Reading a minibinder interface on a Streptomyces ATP-binding protein

The target, an ATP-binding protein from Streptomyces: MVYAEPMAQAVVEPAVRELMQQCADGQEPSTTVTLRGDDFNMCAHVRVRPTAPGQVRVSLACWVVNMDTARYFGSNPPSEDETRLPPDGTAAPDESLTSRVIGHLAARMHALDTPRPDDDGHLAVTVPLAAT

The starting binder, a 90-residue miniprotein: MLTRKEKIAVFAMKSAIELIEKYLPDEIMKLPQVYWTAKFLVEDLESGKRSISDEEADKVIRYLLVWLKRKYKKLGLEEKYEEVAKEVNS

Predicted starting complex, target first:
């Protein structure tokens, strides 16, 4: 099943368009959006920031949430070494998924450049506000 | 409807979600995988889309009590953990 195109089209692009409307006077609005699937859920963090008149910079990070409770909750609690916490497992971006989603987004929104990492390491593209 | 163990598991998951959302809002991208799994599992359990056995629920509860204890201690909020633990064990 191809996840990246529906994620870009159904979830991420609408979020970008909503955030564009909030992106005034140097604001950098962001949101987290999800696409619920049968066996998995996909999440994306989307940020929009102004760059120049008529365009915005869109950054994206995507990850997959595995609904296997045995993996995340079903094991026994960590060992009795109380100086160590269970791994606080950051939801690291899935680089392959993120690259595919932002590629579809870029095509759909007529991006002015190719995806490349921003200061925070998230992939980003510049898109025109007048795009259809 | 939710079983008794499912209700307790949901309470523990909501406690963890509340901790993260209230005290760590600027780190959404860095939220632990358990946050997202808990958020979606609560939605599925409460909607009836999914159910879990008492054994699975006990594992969820045990894991989250350890997680909550460690996080509340790090935040200096041990009394909030004790409230959660009391409710879980009631």

The site spans the target's strand residues Thr32, Thr34, Arg36, Asn41 and Cys43, a short helix around Thr69, and loops carrying Met67, Phe73 and Pro78. The binder meets it mainly with its third and fourth helices. All structures and outcomes here are computed, and none comes from an experiment. The starting design is the first running best.

1. What does Asp44Glu/Arg50Leu do? Prediction: this mutant is less likely to bind, by the model. Binder Asp44 starts in a salt bridge with target Arg36, and Arg50 hydrogen-bonds to target Thr69 and the Met67 backbone. Glutamate keeps the charge but is longer, while leucine cannot make those hydrogen bonds. The mutant has no reliable placement, so the cause stays open.

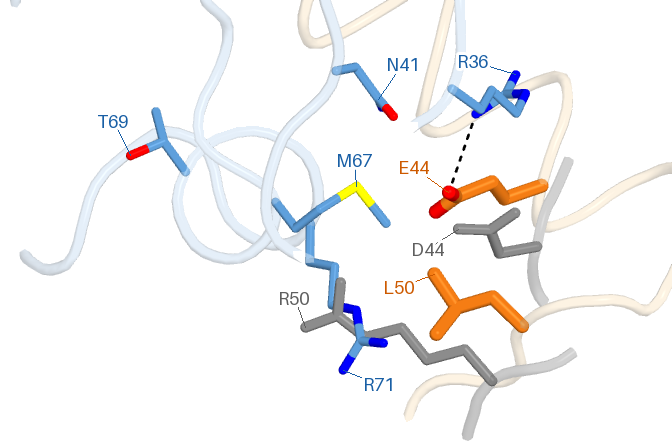
Asp44Glu/Arg50Leu near target Arg36, Met67 and Thr69, with old side chains gray, new ones orange and target residues blue. Each close-up shows one of several predicted models, with close polar atoms joined by dashes; the text goes by what most predictions agree on, which may be fewer bonds.

2. How does Phe40Asp/Val60Phe fare? Prediction: modelled affinity falls sharply. Binder Phe40, in helix 3, rests on target Thr34, Arg36, Asn41, Cys43, Val65 and Met67, while Val60 touches target Phe73. Burying a charge or crowding Phe73 could each explain why no clear complex emerges.

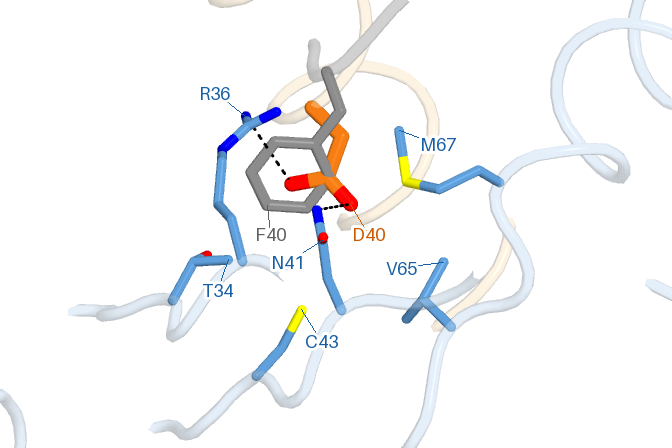
Phe40Asp with target Thr34, Arg36, Val65 and Met67.

3. What about Phe40Tyr/Leu41Glu? Prediction: affinity is lower in the model. The binder's ring gains a hydroxyl, and the neighboring leucine, which lay against target Thr69, becomes charged. Both add polarity to a packed surface, but the docking is too uncertain to separate them.

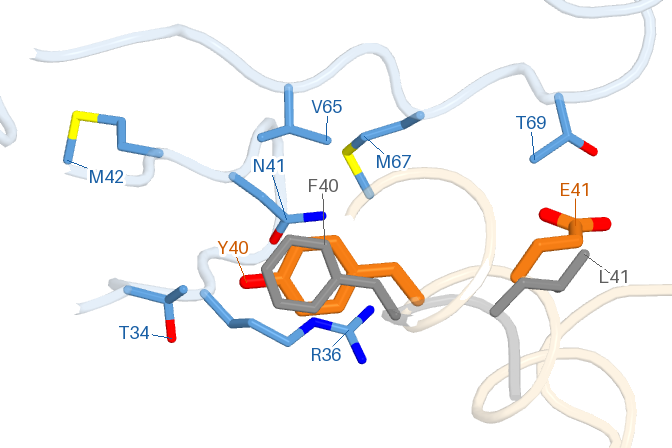
Phe40Tyr/Leu41Glu with target Thr34, Met67 and Thr69.

4. Where does Phe40Arg/Lys59Ala lead? Prediction: the mutant is far less likely to bind, by the model. No dependable pose appears. Arginine would bring positive charge beside target Arg36, and alanine shortens a helix 4 side chain that reached target Gly74.

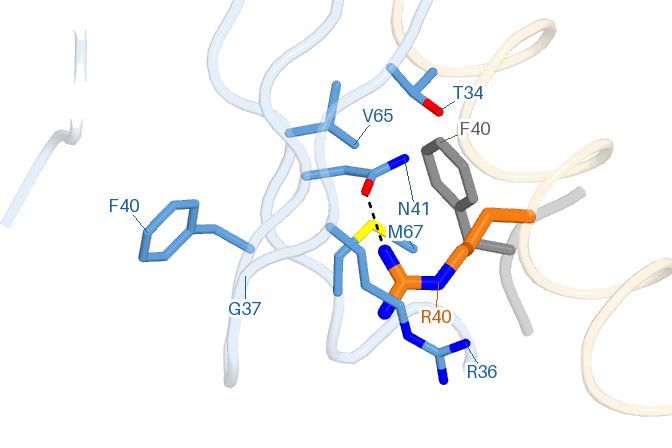
Phe40Arg with target Arg36, Asn41 and Val65.

5. What happens with Arg50Asn? Prediction: computed affinity rises, making this the running best. The shorter loop residue gives up its bonds to target Met67 and Thr69. Elsewhere, binder Pro32 meets target Trp63 and Gln33 bonds to the target's Val64 backbone, while binder Glu56 releases Thr69. The gain may come from this repositioning.

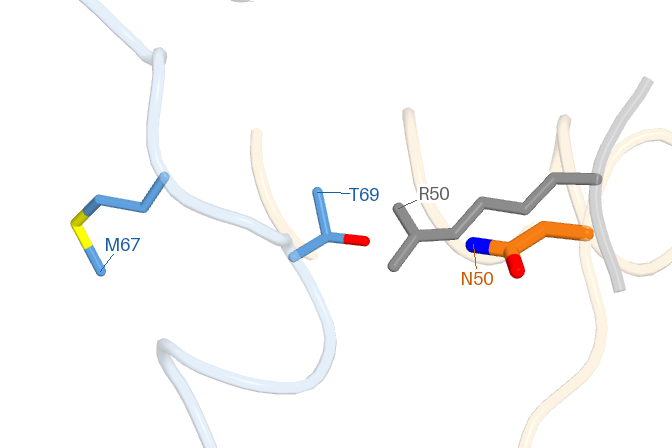
Arg50Asn with target Met67 and Thr69.

6. How does Leu31Tyr/Gln33Gly compare? Prediction: modelled affinity is much lower. Binder Leu31 touched target Asp88, and Gln33 engaged target Val64, Tyr72 and Gly89. Glycine removes that side chain and may loosen helix 3, while tyrosine adds bulk to the preceding loop. The model cannot settle on a pose.

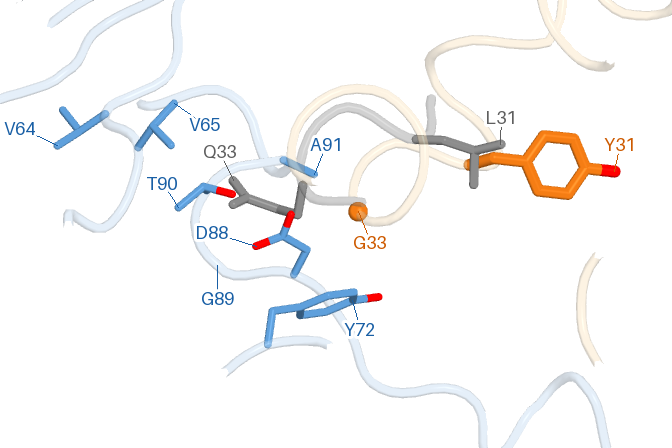
Leu31Tyr/Gln33Gly with target Val64, Tyr72, Asp88 and Gly89.

7. What comes of Lys30Leu/Phe40Trp? Prediction: computed affinity holds about level, and the running best stays. Binder position 30 only grazes the target either way. Tryptophan keeps the phenylalanine's partners and also reaches target Met67, suggesting room for a larger, mostly nonpolar ring.

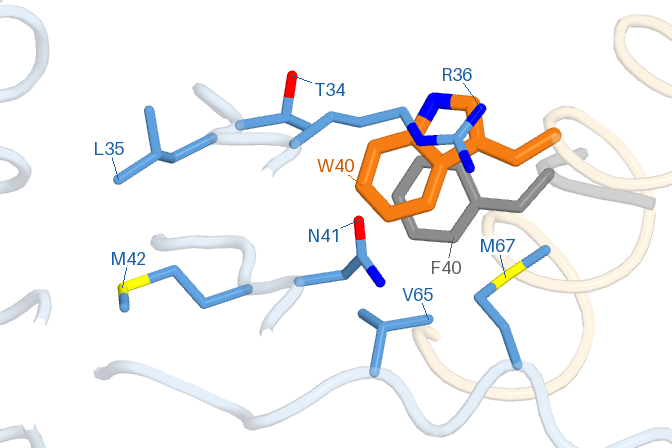
Phe40Trp with target Thr34, Arg36, Val65 and Met67.

8. And Glu27Leu/Leu64Phe? Prediction: modelled affinity is higher, and both changes carry forward. Binder residue 27, in helix 2, has no lasting target contact before or after. Residue 64, in helix 4, stays against target Phe73. Ring-to-ring packing may help, but neither change is tested alone.

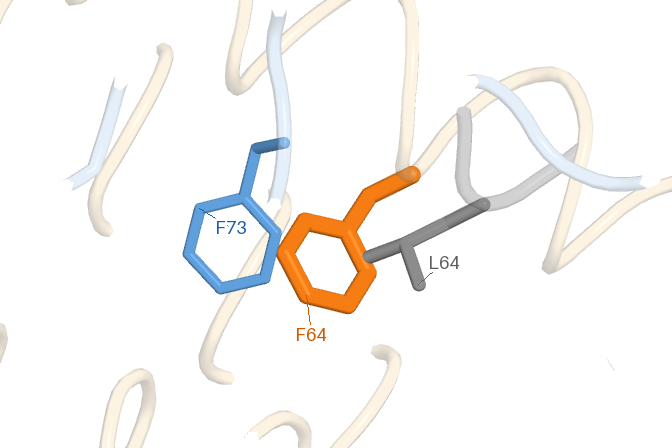
Leu64Phe with target Phe73.

9. What does Arg70Gln do? Prediction: the mutant is about as likely to bind, by the model, and is not kept. Binder Arg70 hydrogen-bonds to the target's Pro78 backbone, whereas glutamine merely brushes target Asp81 and Glu82. That bond appears dispensable.

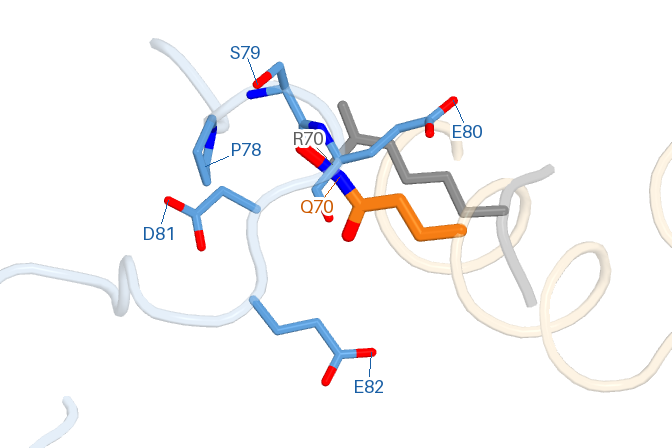
Arg70Gln with target Pro78, Asp81 and Glu82.

10. How does Trp36Tyr/Asn50Arg fare? Prediction: affinity rises in the model, giving a new running best. Binder Tyr36 retains tryptophan's packing on target Thr32, Thr34, Cys43 and Val65, and its hydroxyl allows a hydrogen bond to Thr32. The restored Arg50 bonds again to target Met67 and Thr69, and binder Glu56 regains Thr69. Since removing Arg50 helped earlier, its value may depend on its surroundings, or tyrosine may supply the gain.

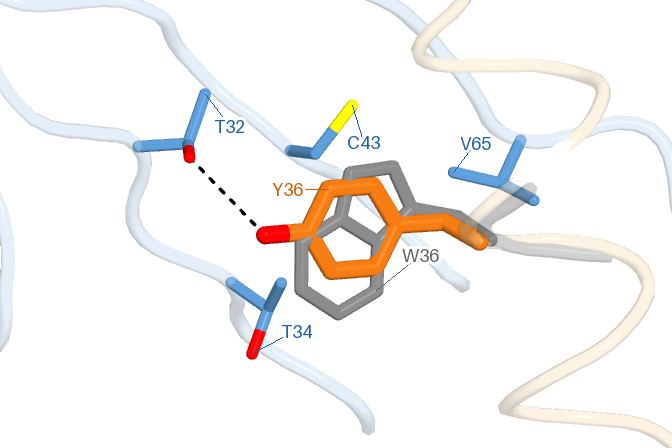
Trp36Tyr with target Thr32, Thr34, Cys43 and Val65.

11. What follows from Leu31Glu/Ala38Ile? Prediction: this mutant is more likely to bind, by the model, and becomes the running best. Binder Glu31 only skims target Thr83 and Arg84, and Ile38 lightly meets target Leu85. Binder Leu27, Met29 and Pro32 gain packing on target Thr83, Thr31 and Thr32, respectively, while Gln33 loses its backbone partners. The effect may therefore be indirect.

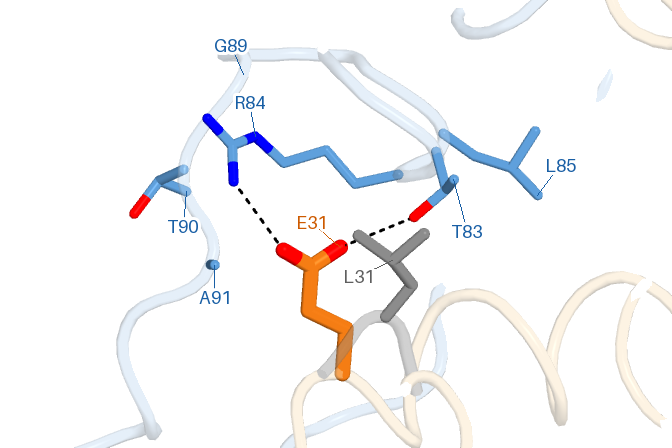
Leu31Glu with target Thr83, Arg84 and Leu85.

12. What about Phe40Ser/Lys71Asn? Prediction: computed affinity drops steeply, with no trustworthy pose. Serine is too small to cover the target patch around Val65 and Met67. Binder Lys71 lay along target Glu82 and Thr83, bonding to the Glu82 backbone, which the shorter asparagine may not reach.

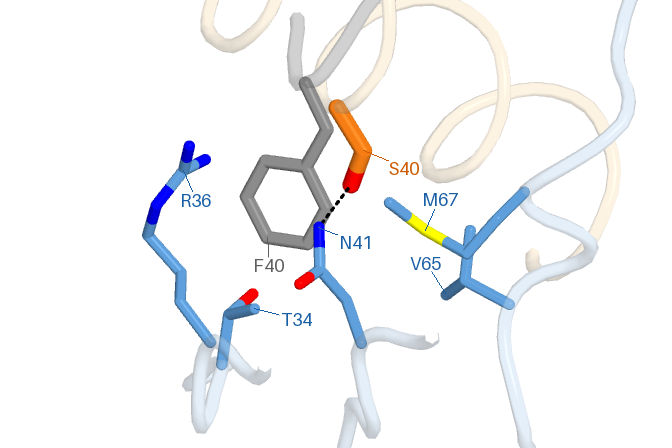
Phe40Ser with target Thr34, Val65 and Met67.

13. How does Pro32Arg/Trp67Phe compare? Prediction: modelled affinity falls. Binder Pro32 nestles against target Thr32, Cys43 and Trp63. Of these, arginine keeps only Trp63, though it adds a bond to the target's Ala91 backbone. Binder Trp67 covered target Pro78 and Thr83, but the smaller phenylalanine hardly reaches Pro78. Lost packing at either position could be responsible.

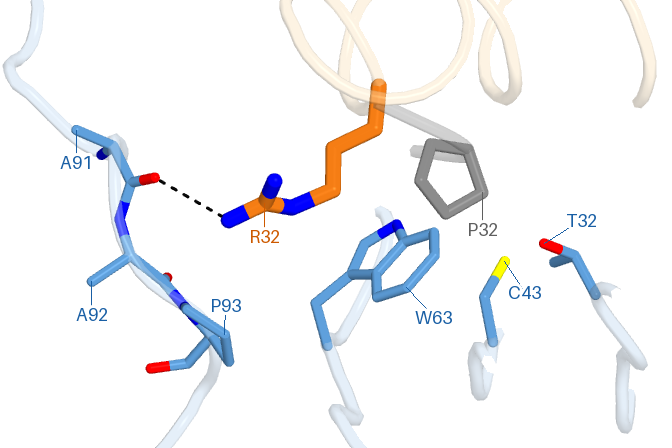
Pro32Arg with target Thr32, Cys43, Trp63 and Ala91.

14. What does Phe40Tyr do alone? Prediction: computed affinity is far lower. The binder's ring keeps its target partners and even adds a hydrogen bond to Thr34, while binder Lys59 leaves target Phe73. These contacts do not explain so large a drop. Perhaps the hydroxyl costs more to bury than its bond repays.

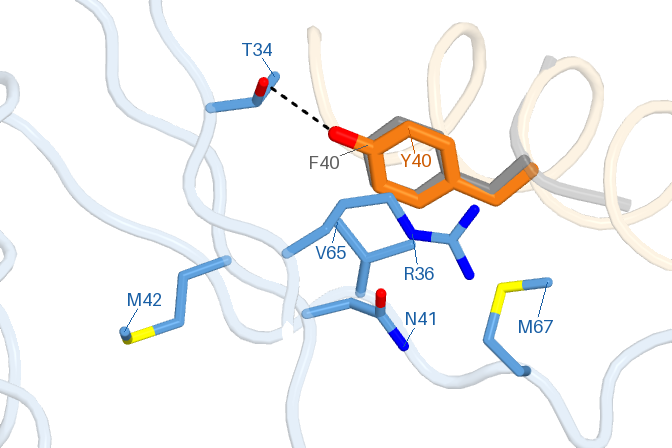
Phe40Tyr with target Thr34, Arg36, Val65 and Met67.

15. Where does Glu56Met/Arg70Asn lead? Prediction: modelled affinity is essentially unchanged, so the running best stands. Binder residue 56 trades its hydrogen bond with target Thr69 for packing on Thr69, Ala70 and Phe73. Residue 70 switches its bonding from the target's Pro78 backbone to those of Glu80 and Glu82. Both positions seem adaptable, though opposing effects could cancel.

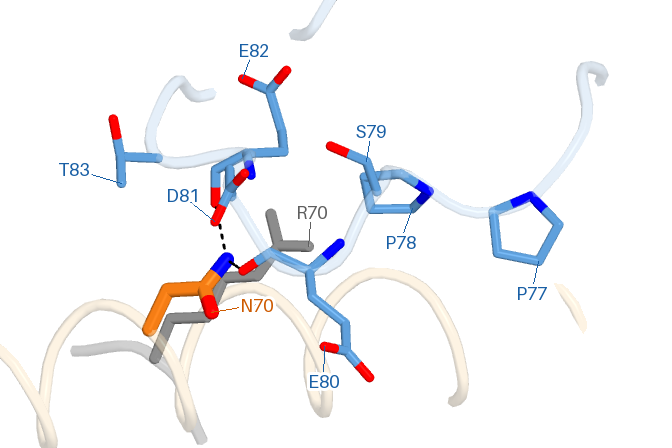
Arg70Asn with target Pro78, Glu80 and Glu82.

16. What happens with Pro32Lys/Tyr63His? Prediction: the mutant is less likely to bind, by the model. Like arginine, binder Lys32 gives up target Thr32 and Cys43 and bonds to the Ala91 backbone. Binder His63 keeps target Phe73 and Pro78 but loses tyrosine's packing on Leu85 and Pro86 and its bond to the Arg84 backbone. Either loss could matter.

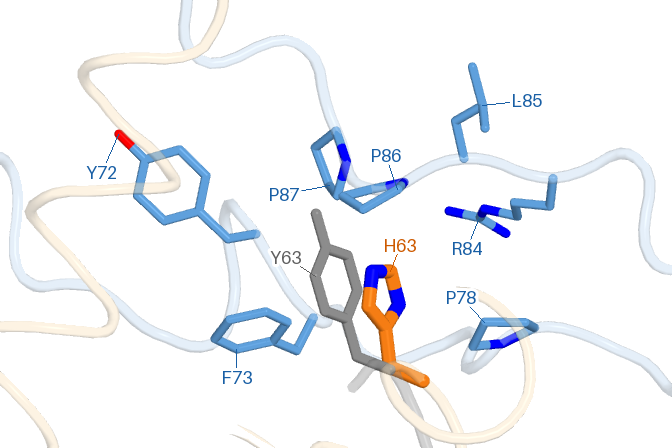
Tyr63His with target Phe73, Pro78, Arg84, Leu85 and Pro86.

17. How does Phe40Val fare? Prediction: computed affinity falls a long way, and the binder finds no convincing placement. Valine is nonpolar but short and branched, and probably cannot span the target surface from Thr34 to Met67. Hydrophobicity alone seems insufficient.

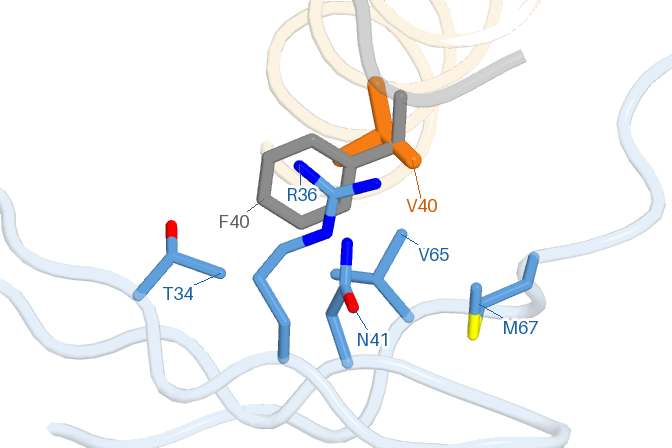
Phe40Val with target Thr34, Asn41, Val65 and Met67.

The overall best is mutant 11, which differs from the start by Glu27Leu/Leu31Glu/Trp36Tyr/Ala38Ile/Leu64Phe. Its predicted affinity is far higher, and its interface is modelled with confidence.

Its sequence: MLTRKEKIAVFAMKSAIELIEKYLPDLIMKEPQVYYTIKFLVEDLESGKRSISDEEADKVIRYFLVWLKRKYKKLGLEEKYEEVAKEVNS

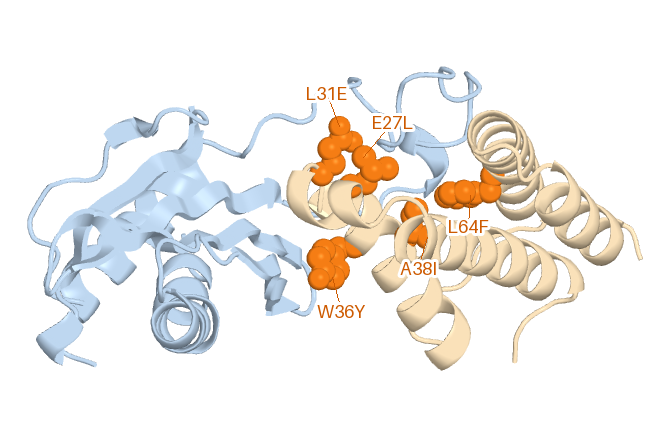
The final complex, with the target pale blue, the binder pale orange and side chains that differ from the start as orange spheres.

The predictions favor, above all, a large, mostly nonpolar ring at binder position 40, against target Thr34, Arg36, Asn41, Val65 and Met67. Phenylalanine suits it and tryptophan appears tolerated. Tyrosine and valine each fare much worse alone, as do paired changes containing serine, aspartate or arginine there.

With less certainty, because these changes come in pairs, the predictions favor binder Pro32 and Tyr36 over target Thr32 and Cys43, and the aromatic Tyr63, Phe64 and Trp67 along the target loop from Phe73 to Pro86. The best design also keeps Glu43 and Asp44 paired with target Arg36, and Lys71 against target Glu82. Binder positions 50, 56 and 70 look more permissive. Avoid long basic residues at 32, glycine at 33, smaller rings at 63 and 67, and any assumption that an extra hydrogen bond must raise predicted affinity.